Mutating a minibinder against a bacterial ester cyclase

The target is an ester cyclase from an Ignavibacteria bacterium, possibly one domain of a larger protein. Its binding site combines an acidic patch with hydrophobic stretches of helix and proline-rich loops.

Target sequence: MKAGKVVEEFLTAIENNNFTKADNFLSKDFKAVGLGPDPLNSDEFLGAHLALNKGLPDFRFNFKITEDRADRVYLKVKITGTHKNTIPSPAPGIKAIPATNKSVVMPEEPVEITVKDNKITKLKLVHVDGGGLMGLMKQLGVELPAEVTH

Starting binder, 70 residues: DDDDDDEDKKIKRRLKAFLRKLIRHFRKMKREKKNPKKAEIFINILEEVIKVGDKDGMYFAVFYFFFKFF

Predicted complex (target, then binder):
Amino acid sequence: MKAGKVVEEFLTAIENNNFTKADNFLSKDFKAVGLGPDPLNSDEFLGAHLALNKGLPDFRFNFKITEDRADRVYLKVKITGTHKNTIPSPAPGIKAIPATNKSVVMPEEPVEITVKDNKITKLKLVHVDGGGLMGLMKQLGVELPAEVTH
Amino acid sequence: DDDDDDEDKKIKRRLKAFLRKLIRHFRKMKREKKNPKKAEIFINILEEVIKVGDKDGMYFAVFYFFFKFF
């Protein structure tokens, strides 16, 4: 399978909430870098996307592959979604995050994905201002509950 | 039917993995004295969410705490 096809099926699996299929495209030593301050392994990366898809059921990468080499895929993503789902309360006394119906339109973000033996071994998000998972959450305007019992 | 919930276990594993990554980040903030009192509060909340093990609580914590790490 060509590297670009592996990347395409991986990203589409996440968009379709098929995290078992998405995980099958990842190597055991998979690292995602550039999303936050530290690299994420496969469980950490997929855990973040599980929560994003829960709140934004129409989440899309809108990816465009720009170069497909033997072991390296270069692409751009432009993440979009709408905060249509209430994020349920984690505990008594903490309010759910009600659906805001706010649209997220992230800036276009370059991504580099390394593929070996039909497995993704590394995903690098190239930093842009307002990008990454932090940029997405800022657009949603998510706030902590007003009270923090000391 | 409720004897074989492998998909549920995978969801919980992945959510916990990210929550533990968050805890590590806040522990680093504490060591570096970057708002250490607030970092301690967040660590305690996240540890309790993991201990309870409820999916809804873990979804909330992952979604909510992304915003607080910039």
């Amino acid at each position: 399978m060509k590297a670009g096809k592996v990347v395409e099926e991986f990203l589409t699996a996440i968009e379709n909430n098929n995290f078992t299929k998405a995980d099958n495209f990842l190597s055991k030593d998979f690292k995602a870098v550039g999303l936050g301050p530290d690299p994420l392994n496969s469980d950490e990366f997929l855990g973040a996307h599980l929560a994003l898809n829960k709140g934004l059921p129409d989440f899309r990468f809108n990816f465009k592959i720009t170069e497909d080499r033997a072991d390296r895929v270069y692409l751009k993503v432009k993440i979009t979604g709408t905060h249509k789902n209430t994020i349920p309360s984690p505990a008594p006394g903490i309010k759910a995050i009600p659906a805001t119906n706010k649209s997220v339109v992230m800036p276009e973000e370059p991504v580099e994905i390394t593929v070996k033996d039909n497995k993704i071994t590394k995903l690098k998000l190239v930093h842009v201002d307002g990008g990454g998972l932090m940029g997405l959450m800022k657009q949603l305007g998510v706030e902590l509950p007003a009270e923090v019992t000391h | 039917d409720d004897d074989d919930d492998d998909e549920d276990k995978k969801i919980k594993r992945r959510l916990k993995a990210f929550l533990r990554k968050l805890i590590r980040h806040f522990r680093k903030m504490k060591r570096e004295k970057k708002n250490p009192k607030k970092a301690e509060i967040f660590i305690n909340i996240l540890e309790e969410v993991i201990k309870v093990g409820d999916k809804d609580g873990m979804y909330f914590a992952v979604f909510y705490f992304f915003f607080k790490f910039f």

All complexes described here are modeled, and the binding outcomes are predicted from them, not measured.

The binder has three helices. Helix 1 runs past the target's Asp23, Asp43 and Glu44, while helix 3 lays aromatic side chains against target residues including Ile87, Ile97 and Met137. Each trial mutates the best design so far, called the reference, and is compared with it.

Trial 1 combines Lys10Arg, Ala17Ser and Phe60Leu. In helix 1, Lys10 grazes target Thr20 and Ala17 meets Asp43 and Glu44; in helix 3, Phe60 lies along the target's Ile87–Ile97 loop. The variant is predicted to bind worse. It adopts no reliable pose, so contacts cannot show which mutation is responsible.

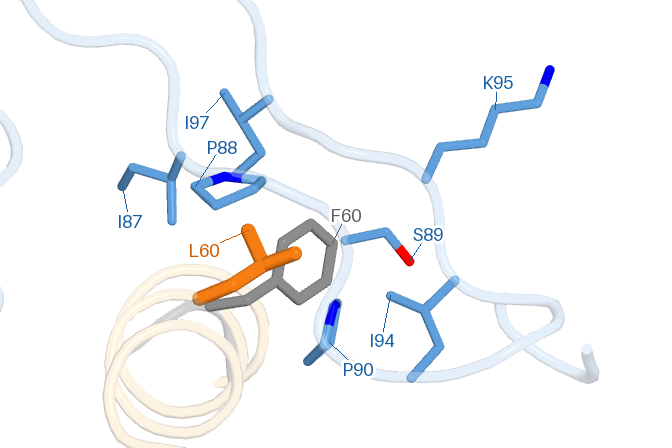
Phe60Leu near target Ile87, Pro90 and Ile97, with the old side chain gray, the new one orange and target residues blue. In every panel, a dashed line is a polar contact in that particular model; some don't hold up in repeat predictions, and the text doesn't count them.

Trial 2 makes Arg14Met in helix 1. The arginine forms a salt bridge with target Asp23 and rests against Asp43, Leu46 and Leu50. This variant is a stronger predicted binder and becomes the reference. Methionine keeps the same neighbors without the salt bridge, suggesting that a flexible nonpolar chain beside the target's leucines is worth more than the charge.

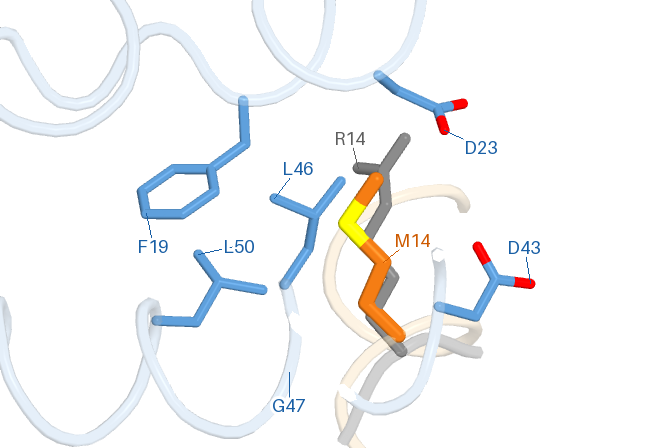
Arg14Met among target Asp23, Asp43, Leu46 and Leu50.

Trial 3 joins Met14Ile to Gly57Trp and Phe67Thr in helix 3. Met14 sits as just described, Gly57 skims target Pro90, and Phe67 contacts target Met134, Met137 and Val142. The prediction: a far worse binder. No dependable pose emerges, leaving branching at 14, bulk at 57 and the lost ring at 67 as possible causes.

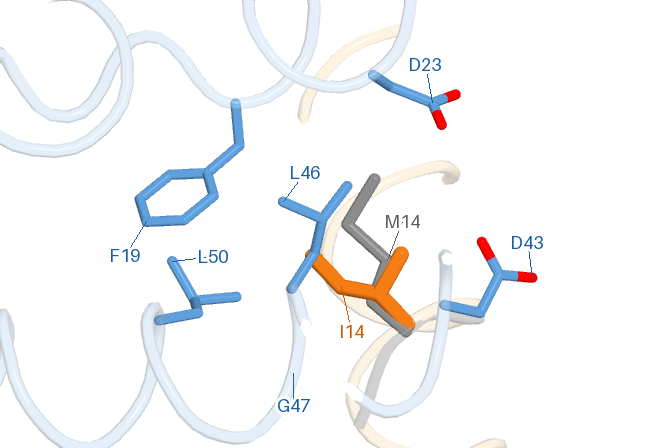
Met14Ile beside target Phe19, Leu46 and Leu50.

Trial 4 makes Arg13His in helix 1, where arginine forms salt bridges with target Asp23 and Asp43. Computed against the reference, the outcome is negative for binding. Histidine hydrogen-bonds to Asp43, but being shorter and mostly uncharged, it probably serves this acidic patch less well.

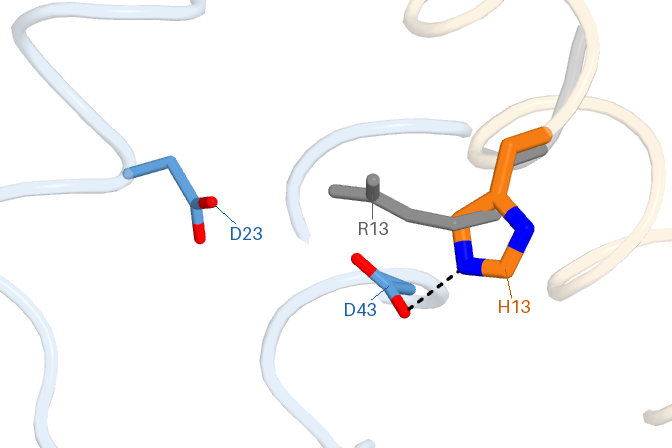
Arg13His with target Asp23 and Asp43.

Trial 5 combines Met14Leu, Lys21Ser and Phe67Thr. Met14 and Phe67 start with the contacts given above; Lys21, in helix 1, touches target Leu40 and Glu44 and hydrogen-bonds to the backbone of Pro39. The predicted effect on binding is negative. The pose shifts, with Leu14 losing target Asp23, Ser21 keeping only Glu44, and Thr67 only Val142. Lost reach is a plausible cause, though no mutation is isolated.

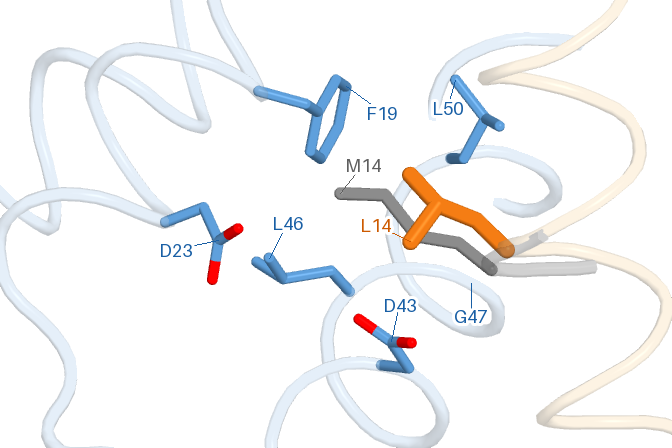
Met14Leu near target Asp23, Asp43, Leu46 and Leu50.

Trial 6 makes Phe42Tyr at a helix 2 position with no stable target contact. What it produces in the model is essentially unaltered binding, and the reference stands. Tyrosine only brushes target Leu144, so its hydroxyl probably has little to act on.

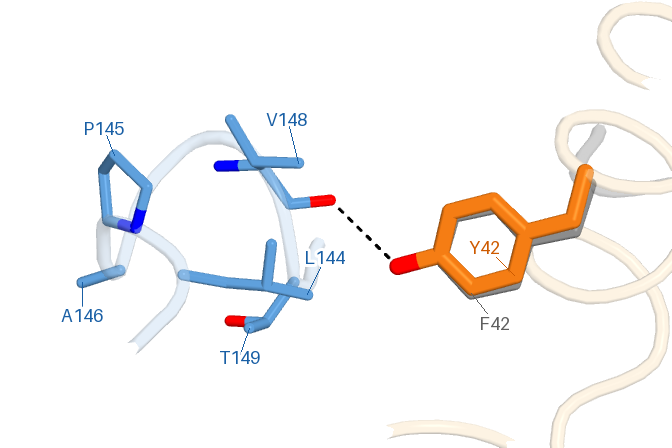
Phe42Tyr with target Leu144, Pro145 and Val148.

Trial 7 combines Glu7Gln, Arg13Tyr and Phe70Met. In helix 1, Glu7 hydrogen-bonds to target Thr20 and Arg13 pairs with the aspartates; the terminal Phe70 covers target Leu35, Gly36, Pro37, Leu133 and Met134. The variant is expected to bind far worse. Gln7 holds no lasting contact, Tyr13 touches Asp43 without a salt bridge, and Met70 retains only Met134. Polar and hydrophobic losses may add up here.

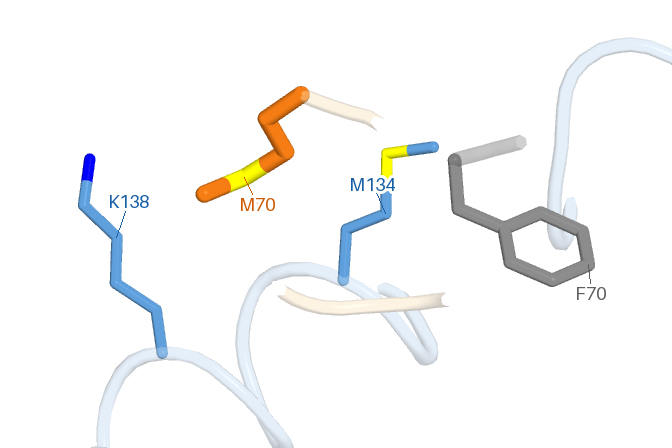
Phe70Met near target Met134 and Lys138, with the old binder laid onto the new pose.

Trial 8 combines Leu15Ala, Ala17Val and Phe66Leu. In helix 1, Leu15 touches target Leu50 and Ala17 faces Asp43 and Glu44; in helix 3, Phe66 meets target Ala48, Leu52 and Met137. This variant is a much weaker predicted binder. Without a trustworthy pose, the cause remains unresolved.

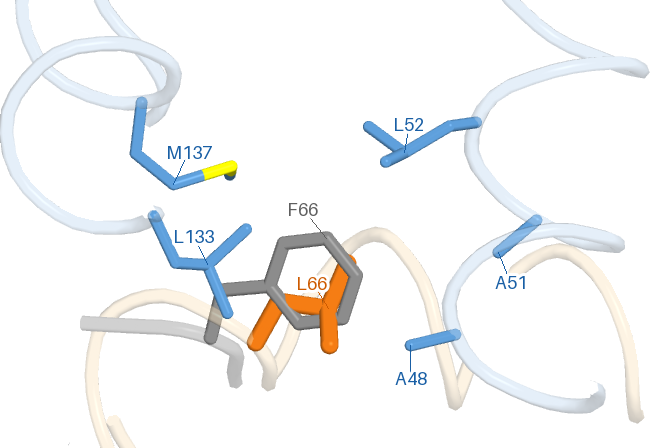
Phe66Leu among target Ala48, Leu52, Leu133 and Met137.

Trial 9 makes Phe69Trp at the end of helix 3, where phenylalanine touches only target Pro37. The prediction: a better binder, which becomes the reference. Tryptophan keeps Pro37 and adds target Gly36, Asp38, Leu40 and Leu133. Its larger ring likely helps by spanning the space between that loop and the Leu133 helix.

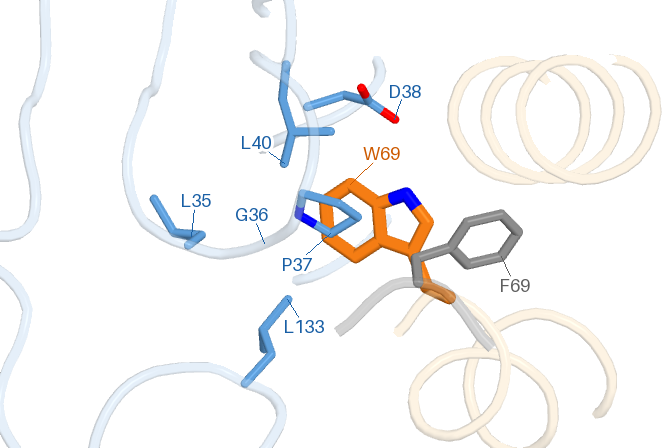
Phe69Trp with target Gly36, Pro37, Asp38, Leu40 and Leu133.

Trial 10 combines Ile11Val, Phe60Leu and Phe70Val. Ile11, in helix 1, contacts target Leu50, Phe60 lines the Ile87–Ile97 loop, and Phe70 covers Gly36, Pro37, Leu133 and Met134. The computed outcome is negative for binding. Val11 keeps Leu50 and Leu60 finds partly different neighbors in the loop, while Val70 holds only Met134. That retreat echoes Phe70Met, although the other mutations may contribute.

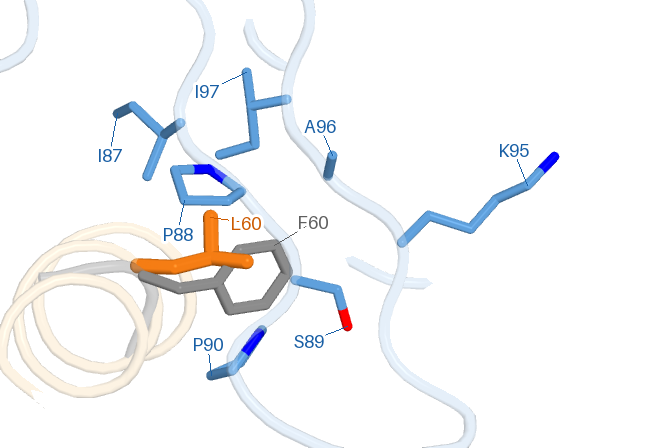
Phe60Leu beside target Ile87, Pro88, Ser89, Pro90 and Ile97.

Trial 11 makes Lys10Gln, replacing a side chain that now rests on target Thr20. The predicted effect is neutral, and lysine stays. Glutamine adds a hydrogen bond to Thr20, which may merely replace one with water.

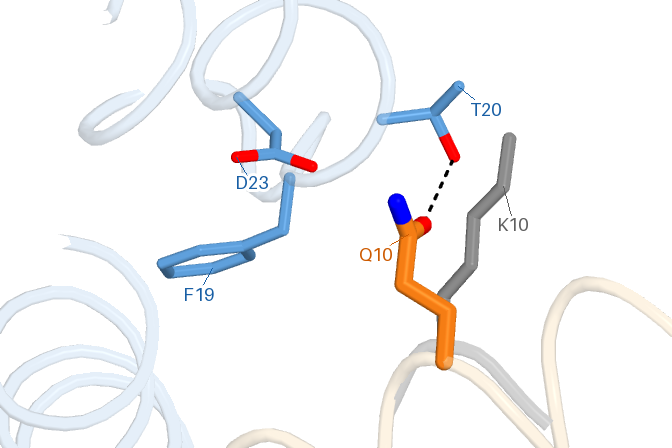
Lys10Gln near target Phe19, Thr20 and Asp23.

Trial 12 makes Tyr64Ile, Phe66Met and Lys68Leu, all in helix 3. Tyr64 touches target Leu144 and Pro145, Phe66 meets Ala48, Leu52, Leu133 and Met137, and Lys68 lies against Leu144. What the set produces is tighter predicted binding, and all three are carried forward. Ile64 adds target Ile97 and Val148, Leu68 also reaches Val148, and Met66 gives up only Ala48. Broader nonpolar contact with the target's C-terminal loop may explain the shared gain.

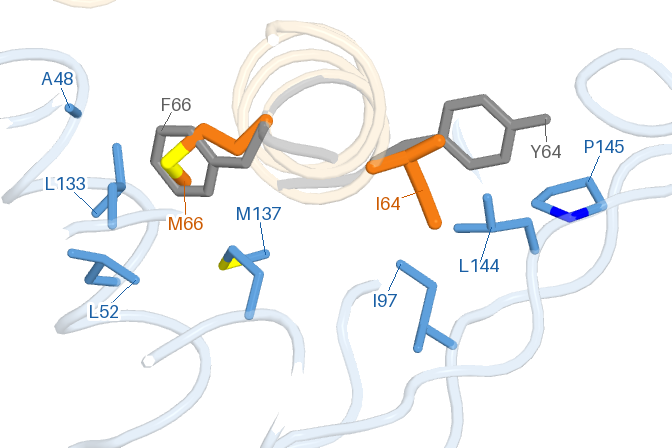
Phe66Met and Tyr64Ile with target Leu52, Ile97, Met137 and Leu144.

Trial 13 makes Phe60Tyr, where the ring contacts the target's Ile87–Ile97 loop and Pro145. The variant is predicted to bind about equally and is not kept. Tyrosine preserves most of the packing and hydrogen-bonds to the backbone of target Lys95, suggesting that the ring matters more than the hydroxyl.

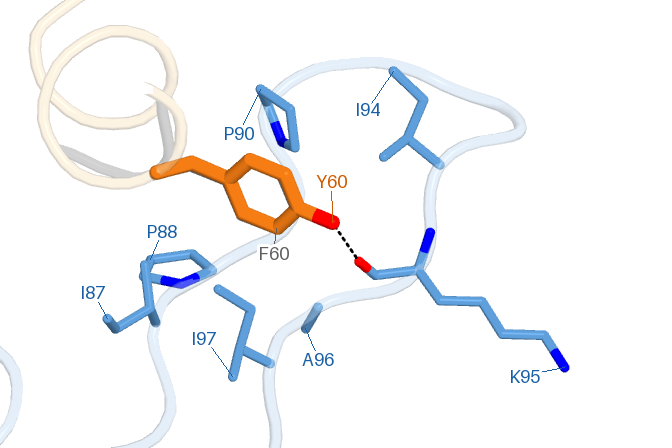
Phe60Tyr alongside target Ile87, Ile94, Lys95 and Ile97.

Trial 14 makes Ile64Val, where isoleucine touches target Ile97, Leu144, Pro145 and Val148. In the model this variant is about as effective a binder, so isoleucine remains. Valine loses Leu144 but apparently supplies enough hydrophobic surface.

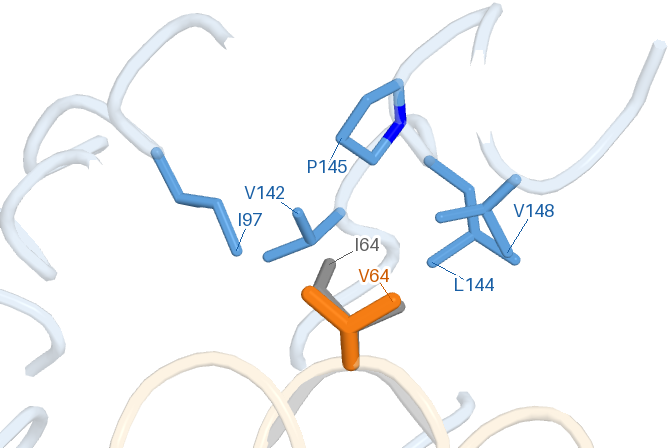
Ile64Val among target Ile97, Leu144, Pro145 and Val148.

Trial 15 combines Phe42Tyr, Gly57Leu and Tyr59Leu. Phe42 now touches target Val148; in helix 3, Gly57 skims Pro90 and Tyr59 rests on Leu50, Ala51 and Lys54. The prediction: a better binder, and the new reference. Tyr42 has no stable contact, Leu57 settles against target Pro90, and Leu59 keeps Ala51 and Lys54. Nearby, binder Phe60 trades Pro90 and Ile94 for Pro88, while binder Ala61 and Ile45 take up Pro90 and Ile94, respectively. Repacking along this target loop may be the benefit, but no single mutation can claim it.

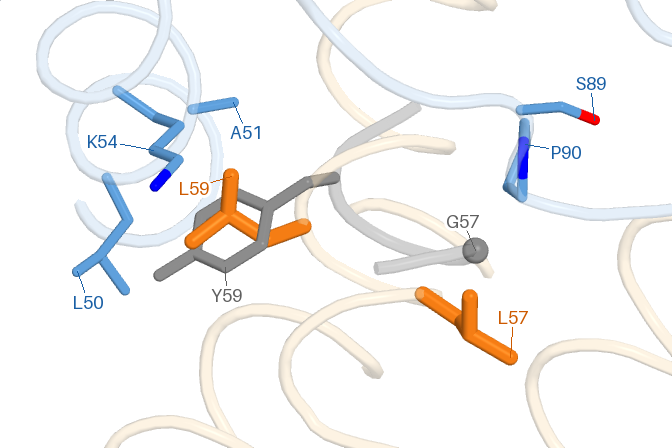
Tyr59Leu and Gly57Leu near target Ala51, Lys54 and Pro90.

Trial 16 makes Leu68Met, where leucine contacts target Leu144. Computed against the reference, binding is flat, and leucine stays. Methionine also reaches target Pro145, but either nonpolar chain seems to suffice.

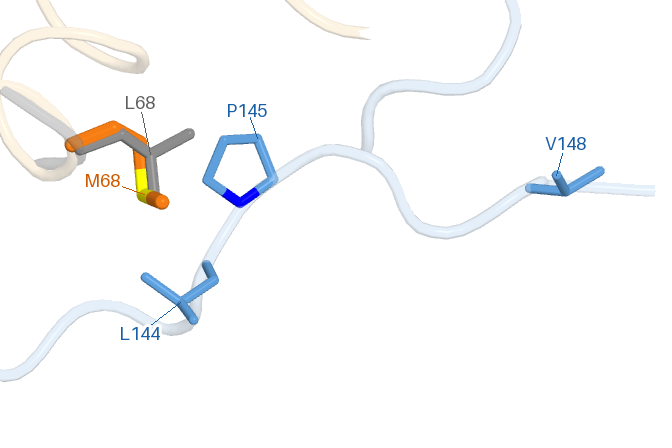
Leu68Met with target Leu144, Pro145 and Val148.

The best design is that of trial 15, carrying Arg14Met, Phe42Tyr, Gly57Leu, Tyr59Leu, Tyr64Ile, Phe66Met, Lys68Leu and Phe69Trp. It is predicted to bind far better than the starting design, and its interface is modeled with confidence.

Final sequence: DDDDDDEDKKIKRMLKAFLRKLIRHFRKMKREKKNPKKAEIYINILEEVIKVGDKDLMLFAVFIFMFLWF

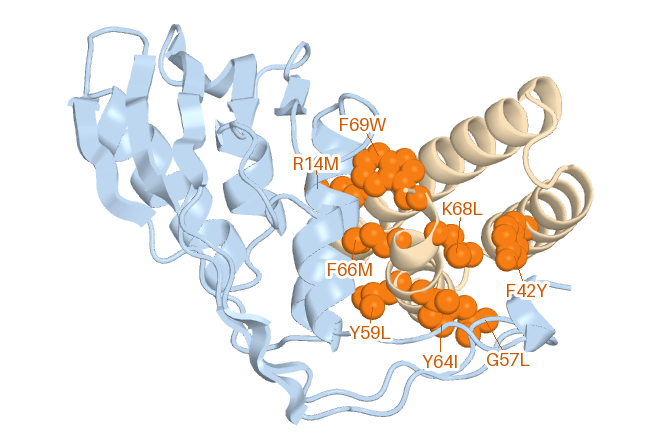
The final complex, with the target pale blue, the binder pale orange and side chains that differ from the start as orange spheres.

On binder helix 1, the predictions favor a mix of charge and hydrophobicity: arginine at 13 for target Asp23 and Asp43, but methionine at 14 beside target Leu46 and Leu50. The best design also retains a small Ala17, the ring of Phe18, and Lys21 and Arg24 paired with target Glu44, though none was tested alone.

Along helix 3 and the terminus, they favor a broad nonpolar face. This means tryptophan at 69 and phenylalanine at 70 near target Pro37 and Leu133, with aromatic rings retained at 60, 63 and 67. Leucines at 57 and 59, isoleucine or valine at 64, methionine at 66, and leucine or methionine at 68 complete the face, although the gains there came in groups. Extra hydrogen bonds at 10 and 60 bring no evident benefit. The predictions argue against removing the charge at 13 and, less certainly because other mutations came along, against shortening Lys21 or replacing the rings at 60, 67 and 70 with smaller side chains.